User: What chemical problem does this site on the Thermocladium Roadblock/LAMTOR2 domain-containing protein pose for a nanobody?

Target: MQGSFSGSIKNYIDELMNNVSDIELVGLATSNGFPIAIQGRGSMDNINSKMVSAFIASIISDVNKNLKAANMGGDVESLTILTSNSQILLRRKGDLIIIIKAAVDADTNLLLYLINQDPF

Starting nanobody: QVQLVESGGGLVQAGGSLRLSCAASGRTSGIIKMGWFRQAPGKERESVAAIDVDDGDTHYADSVKGRFTISRDNSKNTVYLQMNSLKPEDTAVYYCAAVAESPRRSGNVSVYWGQGTQVTVSS

In silico complex, binder last:
Amino acid sequence: MQGSFSGSIKNYIDELMNNVSDIELVGLATSNGFPIAIQGRGSMDNINSKMVSAFIASIISDVNKNLKAANMGGDVESLTILTSNSQILLRRKGDLIIIIKAAVDADTNLLLYLINQDPF
Amino acid sequence: QVQLVESGGGLVQAGGSLRLSCAASGRTSGIIKMGWFRQAPGKERESVAAIDVDDGDTHYADSVKGRFTISRDNSKNTVYLQMNSLKPEDTAVYYCAAVAESPRRSGNVSVYWGQGTQVTVSS
């Protein structure tokens, strides 16, 4: 049980990192910032996992809070952020948040497809 | 690398208490955070409580705040979950989790899970 759940997460992250060169970071954390697995390279080499998991928890919480305050619906299921030099995708599945950070010119449709192919 | 063994689960009446224990063994020096998750039938696994190894800071799910307390015994690499004022909706398999830094790369982390212990709260 433990090995198959942790193994599935590791395999998912490894496949993304190995097969999509534009991906710089893949991570999984709970909505309140408990890191499950975080792997970075390139610009995200030597990442601070506490900072990444805190970012995930903070941005999801803040967006949910502001949507509620504006009377604009329920909880965030997915969030795509395009900055001047990167794409950051977040997807919620239950209590878990998946994050992908990739180069700005990465194939967004491919990233959206892949973030939804979690095996857990 | 890290093995986690939970104990203390069982059947309890609503309003009762249970104390879960989780003993970590193996390469425990890399553990930076420990916590408890739970999974009820037909639901996804959710975080319950967590404790940071370095400063002892704790975090709780809203649904358990004021009722559950996580604590850690550093000398035995053991975490505990004291569960008070239990409700039927607390019924689940409870899993211990430990987050460890990768031995190869600073900053990369992964989680290790225990086998789980059943908690059943009867009304």

Reply: The binder has to cover a hydrophobic patch around target Phe34, Pro35 and Ile36, satisfy exposed backbone along a strand, and accommodate charged neighbours such as Asp45, Lys50 and Asp95. Numbering is sequential along each chain, with no antibody scheme. All structures, gains, losses and ties here are computed, not measured.

User: Is the effect of Ala50Leu on affinity positive, negative, or null?

Reply: Negative, by prediction. In CDR2, Ala50 rests against target Phe34. The leucine variant cannot be placed reliably, perhaps because that space is too small.

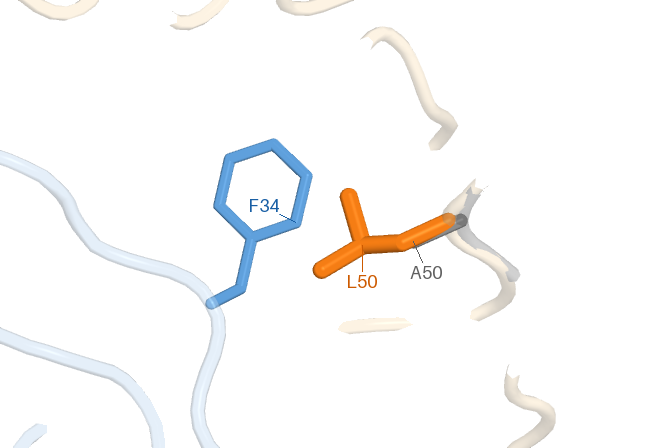
Ala50Leu overlaid on the parent's pose near target Phe34, with the old side chain gray, the new one orange and the target blue. The close-ups each come from a single predicted structure, whose polar contacts are dashed; the text goes by what most predictions agree on, which may be fewer bonds.

User: Does the nanobody bind better with Ser110Arg?

Reply: No, it is predicted to bind worse. Ser110 in CDR3 only grazes target Ile36 and Ala37. A long, charged side chain may suit those nonpolar neighbours poorly, but its binding geometry is uncertain.

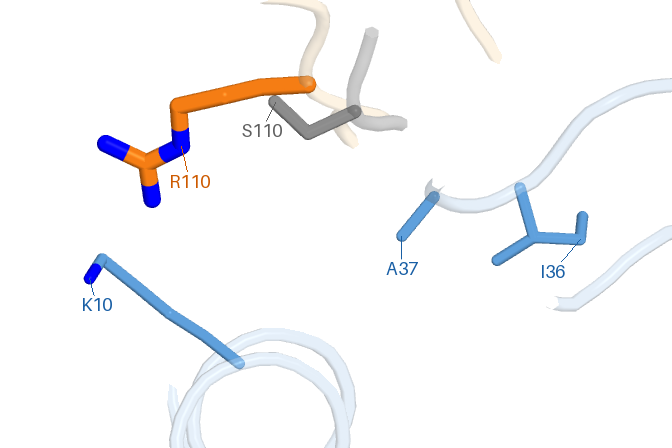
Ser110Arg overlaid on the parent's pose, with target Lys10, Ile36 and Ala37.

User: Is Asp54Leu with Ser106Tyr and Gly107Asp an upgrade over the parent sequence?

Reply: No, a predicted downgrade. Asp54 in CDR2 forms a salt bridge with target Lys50, which leucine cannot do. In CDR3, Ser106 brushes target Asn46, and Gly107 brushes Ile47 and Ser49. No dependable complex emerges, and no single replacement can be blamed.

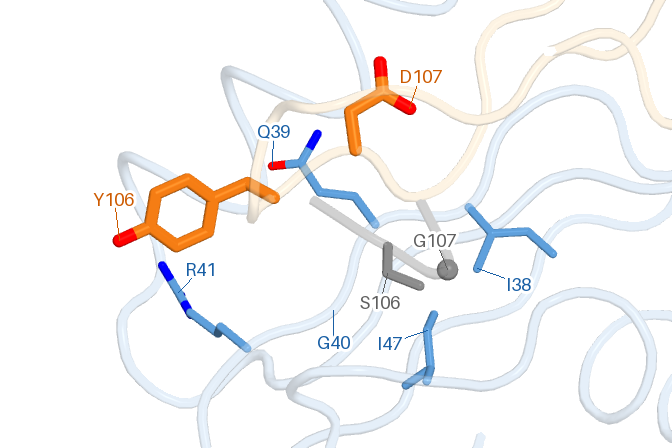
Ser106Tyr and Gly107Asp overlaid on the parent's pose, with target Ile38 through Arg41 and Ile47.

User: What is the effect of Gly35Ser, Ser110Lys and Val111Tyr together?

Reply: Negative for predicted affinity. Val111 in CDR3 lies against target Ile36 and pairs with its backbone, while Gly35 in CDR1 and Ser110 make only glancing contact. All three grow, so crowding is plausible, though their new contacts are unresolved.

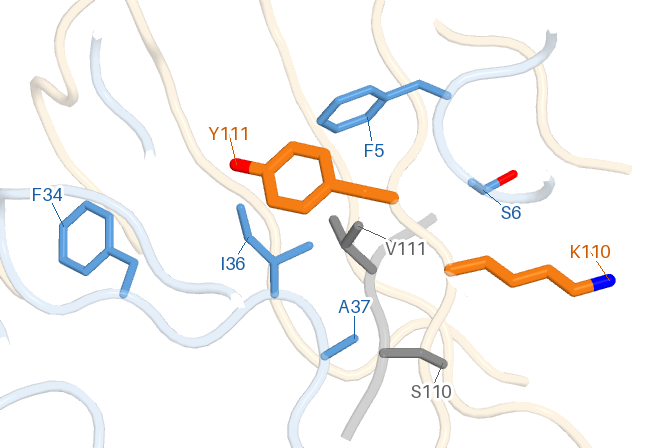
Val111Tyr and Ser110Lys, with target Phe5, Ser6, Phe34, Ile36 and Ala37.

User: Does it bind better with Val109Leu?

Reply: No, worse in the prediction. Val109 in CDR3 shares a backbone hydrogen bond with target Ile38 and nestles against Ile38 and Ser49. Leucine yields no trustworthy arrangement; valine's shorter, beta-branched shape may suit the strand pairing better.

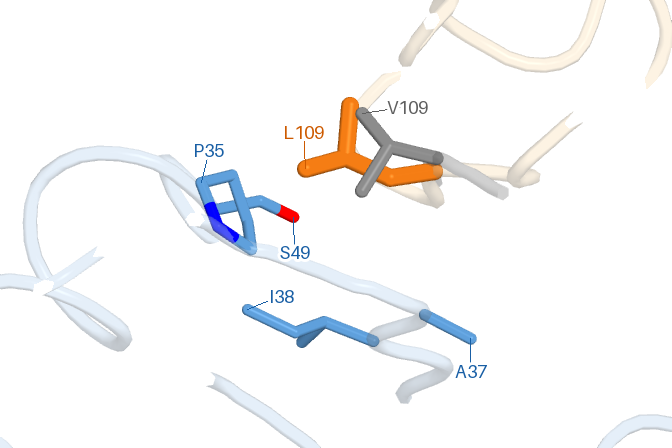
Val109Leu, with target Pro35, Ala37, Ile38 and Ser49.

User: Is Gly35Leu an upgrade?

Reply: No, a computed downgrade. Gly35 just reaches target Phe34, and with leucine the docking becomes uncertain. Light contact need not mean spare room.

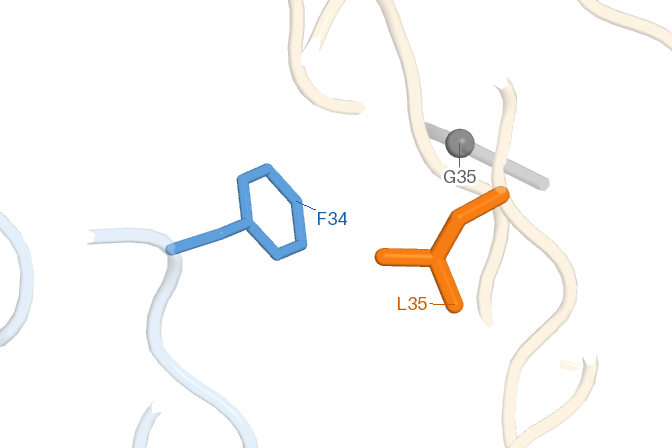
Gly35Leu, with target Phe34.

User: Is the effect of Gly35Tyr positive, negative, or null?

Reply: Predicted negative. An aromatic ring could in principle stack against target Phe34, but no convincing complex appears, again suggesting limited space.

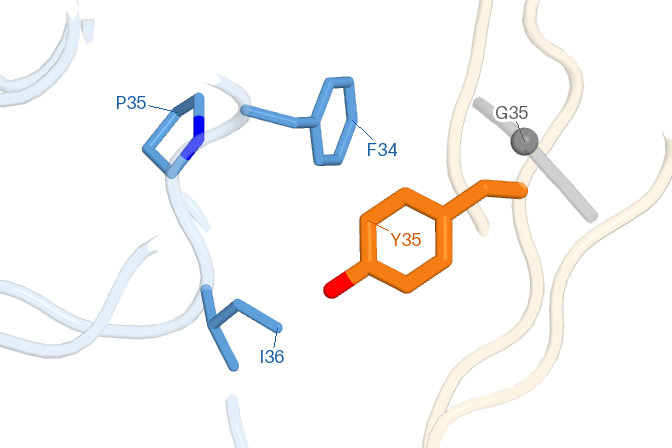
Gly35Tyr, with target Phe34, Pro35 and Ile36.

User: Does it bind better with Ile32Thr, Gly35Asn and Ser110Gly?

Reply: No, expected binding is worse. Ile32 in CDR1 skims target Ser49, the other two also touch lightly, and the variant's placement is unclear. This step isolates nothing, although every variant lacking binder Gly35 has fared worse.

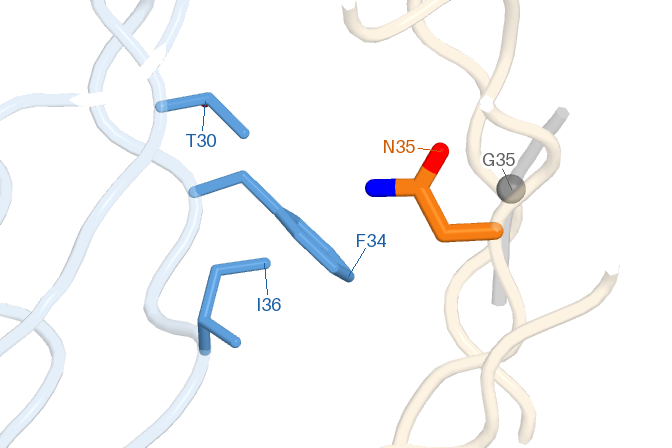
Gly35Asn, with target Thr30, Phe34 and Ile36.

User: Is Lys33Met an upgrade?

Reply: Yes, a predicted upgrade, and it enters the parent sequence. Both side chains at this CDR1 position lie against target Phe34 and Pro35. Methionine offers similar reach without a charge, which probably suits that nonpolar surface. Binder Ile32 also gains packing and a backbone hydrogen bond with target Lys50, while framework Trp113 loses contact with target Ile36.

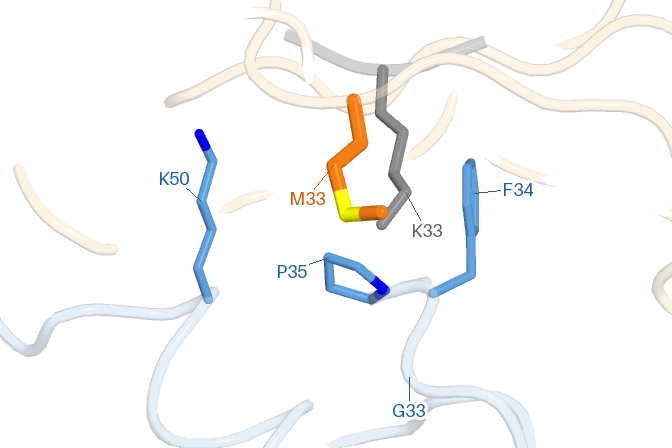
Lys33Met, with target Gly33, Phe34, Pro35 and Lys50.

User: What effect does Val99Ile have on affinity?

Reply: A strongly negative one, as computed. Val99 in CDR3 also meets target Phe34 and Pro35. One extra carbon leaves no reliable binding mode, suggesting an already tight fit.

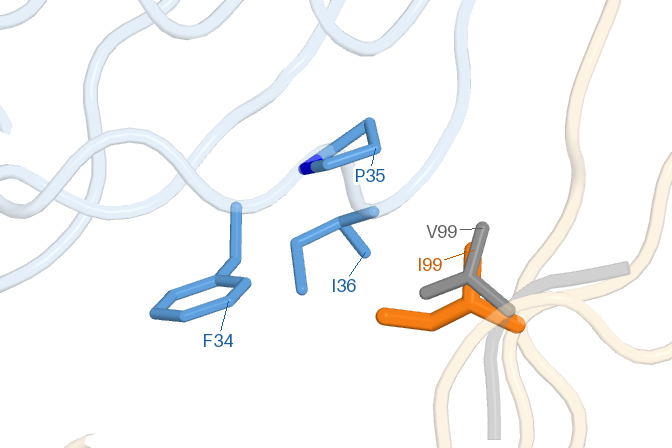
Val99Ile, with target Phe34, Pro35 and Ile36.

User: Does it bind better with Val111Ile?

Reply: No, predicted binding is about the same, so valine stays. Isoleucine keeps the backbone hydrogen bond and packing with target Ile36. Elsewhere, binder Met33 and Ala97 lose contact with target Phe34, and binder Phe37 with target Ile36, at no evident net cost.

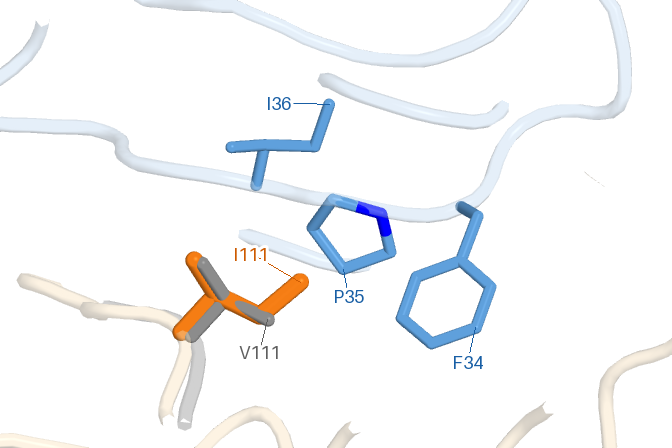
Val111Ile, with target Phe34, Pro35 and Ile36.

User: Is Ser102Asp with Asn108Asp and Tyr112Phe an upgrade?

Reply: Yes, a modelled upgrade, and all three CDR3 replacements carry forward. Asp108, like asparagine, leans on target Gln39 and hydrogen-bonds to the Gly40 backbone. Binder positions 102 and 112 have no persistent target contact before or after. The contacts neither explain the gain nor show which replacement supplies it.

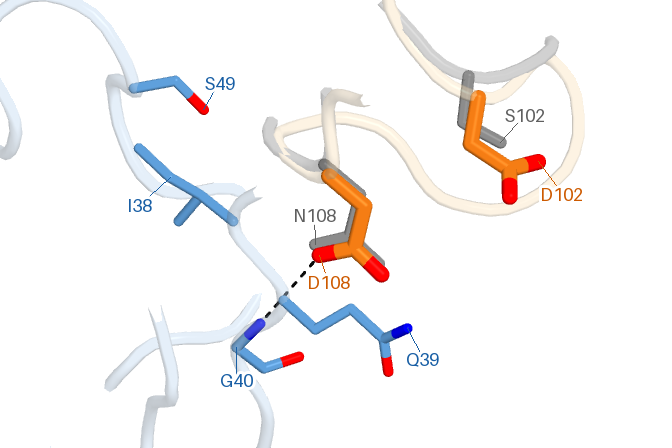
Asn108Asp and Ser102Asp, with target Ile38, Gln39, Gly40 and Ser49.

User: Is the effect of Arg105Leu positive, negative, or null?

Reply: Negative, by prediction. Arg105 in CDR3 makes a salt bridge with target Asp45 and a hydrogen bond to the Gly40 backbone. Leucine's side chain can make neither and finds no lasting contact, which likely explains the drop. Binder Ser106 also loses its backbone bond with target Asn46.

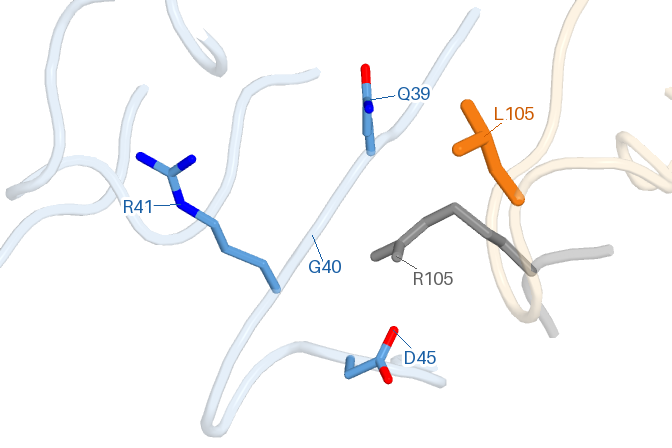
Arg105Leu, with target Gln39, Gly40, Arg41 and Asp45.

User: Does it bind better with Asp108Ser?

Reply: No, worse as modelled. Aspartate's contacts with target Gln39 and Gly40 fade to a light touch, and binder Ile32 loses its hydrogen bond to target Lys50. Serine seems too short to reach where aspartate and asparagine do.

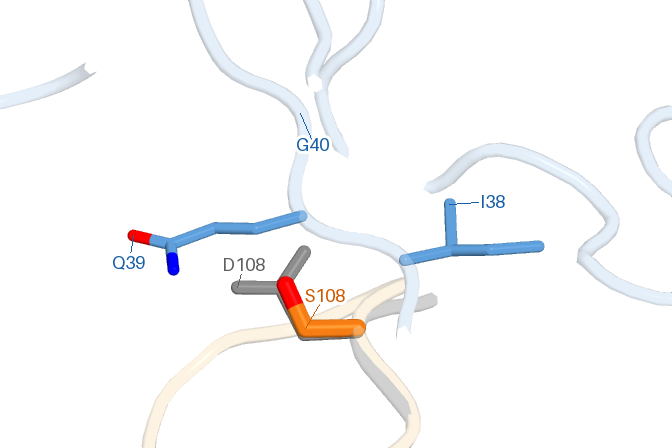
Asp108Ser, with target Ile38, Gln39 and Gly40.

User: Is Val111Ala an upgrade?

Reply: Yes, a large predicted upgrade, and it joins the parent sequence. Alanine retains both the backbone hydrogen bond and the packing with target Ile36, so the contacts do not explain the gain. A smaller side chain may let the strands settle together more easily, although isoleucine's tie with valine shows no simple size trend.

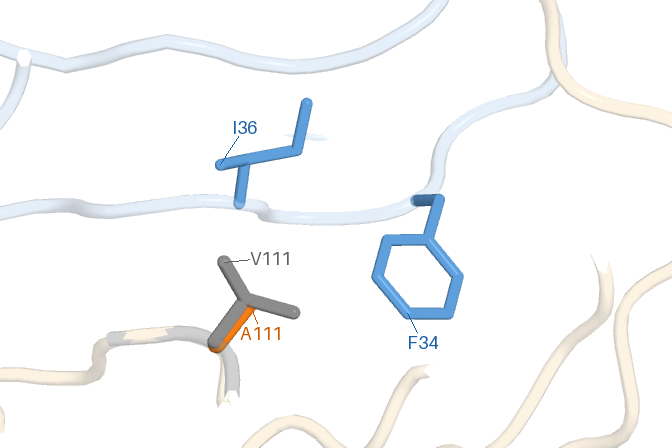
Val111Ala, with target Phe34 and Ile36.

User: What is the effect of Ser106Thr?

Reply: Roughly null for computed affinity, so serine stays. Ser106 hydrogen-bonds to target Asn46, whereas threonine rests against it and bonds backbone to backbone. Binder Glu44 and Glu46 gain contact with target Lys93 and Asp95, respectively, without clear benefit.

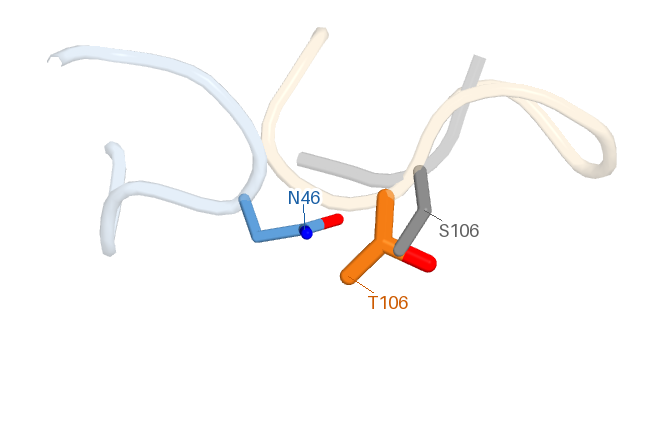
Ser106Thr, with target Asn46.

User: Does it bind better with Gly107Ser, Asp108Asn and Ala111Ile?

Reply: No, it is predicted to bind far worse. Ser107 trades glycine's backbone hydrogen bond to target Ser49 for bonds to the backbones of Met44, Asp45 and Ile47, while binder Ser106 picks up Ser49. Positions 108 and 111 keep their contacts, but binder His59 loses target Asn32, and binder Ala97 loses target Phe34. Giving up Ala111 plausibly contributes, though this step cannot separate the three.

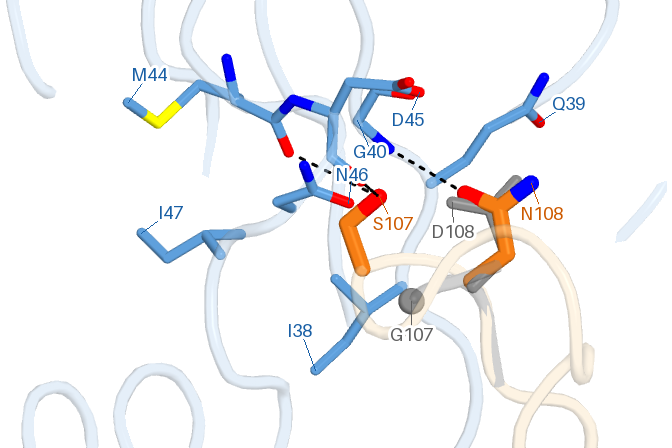
Gly107Ser and Asp108Asn, with target Ile38 through Gly40 and Met44 through Ile47.

User: Which design comes out best overall?

Reply: The one carrying Lys33Met, Ser102Asp, Asn108Asp, Val111Ala and Tyr112Phe. It is predicted to bind far better than the start, with a confidently modelled interface.

Its sequence: QVQLVESGGGLVQAGGSLRLSCAASGRTSGIIMMGWFRQAPGKERESVAAIDVDDGDTHYADSVKGRFTISRDNSKNTVYLQMNSLKPEDTAVYYCAAVAEDPRRSGDVSAFWGQGTQVTVSS

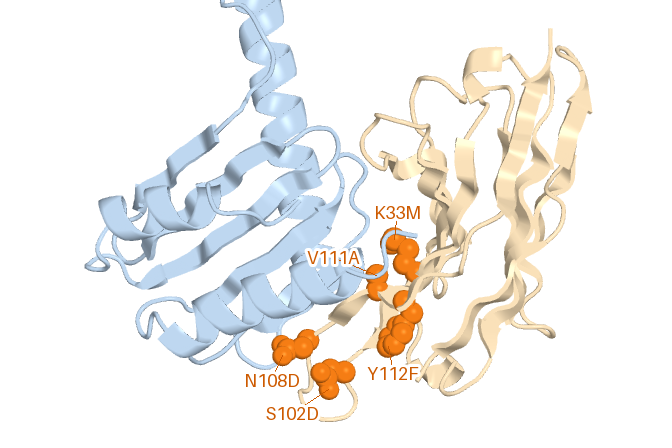
The whole final complex, with the target pale blue, the binder pale orange and side chains that differ from the start as orange spheres.

User: What does this target want from a binder?

Reply: The predictions favor a close-fitting, nonpolar cover for target Phe34, Pro35 and Ile36, built from binder Met33, Phe37, Ala50, Ala97 and Val99, with glycine kept at 35. Binder Val109 and a small Ala111 pair with the target backbone at Ile38 and Ile36.

Around that core, they favor polar side chains that reach their partners: binder Arg105 for target Asp45, binder Asp52 and Asp54 for target Lys50, binder Asp108 for target Gln39 and Gly40, and framework Ser47 for target Asp95.

They argue against added bulk at binder positions 35, 50, 99 and 109, arginine at 110, a nonpolar residue at 105, and a shorter side chain at 108. Extra contacts alone do not ensure better predicted binding.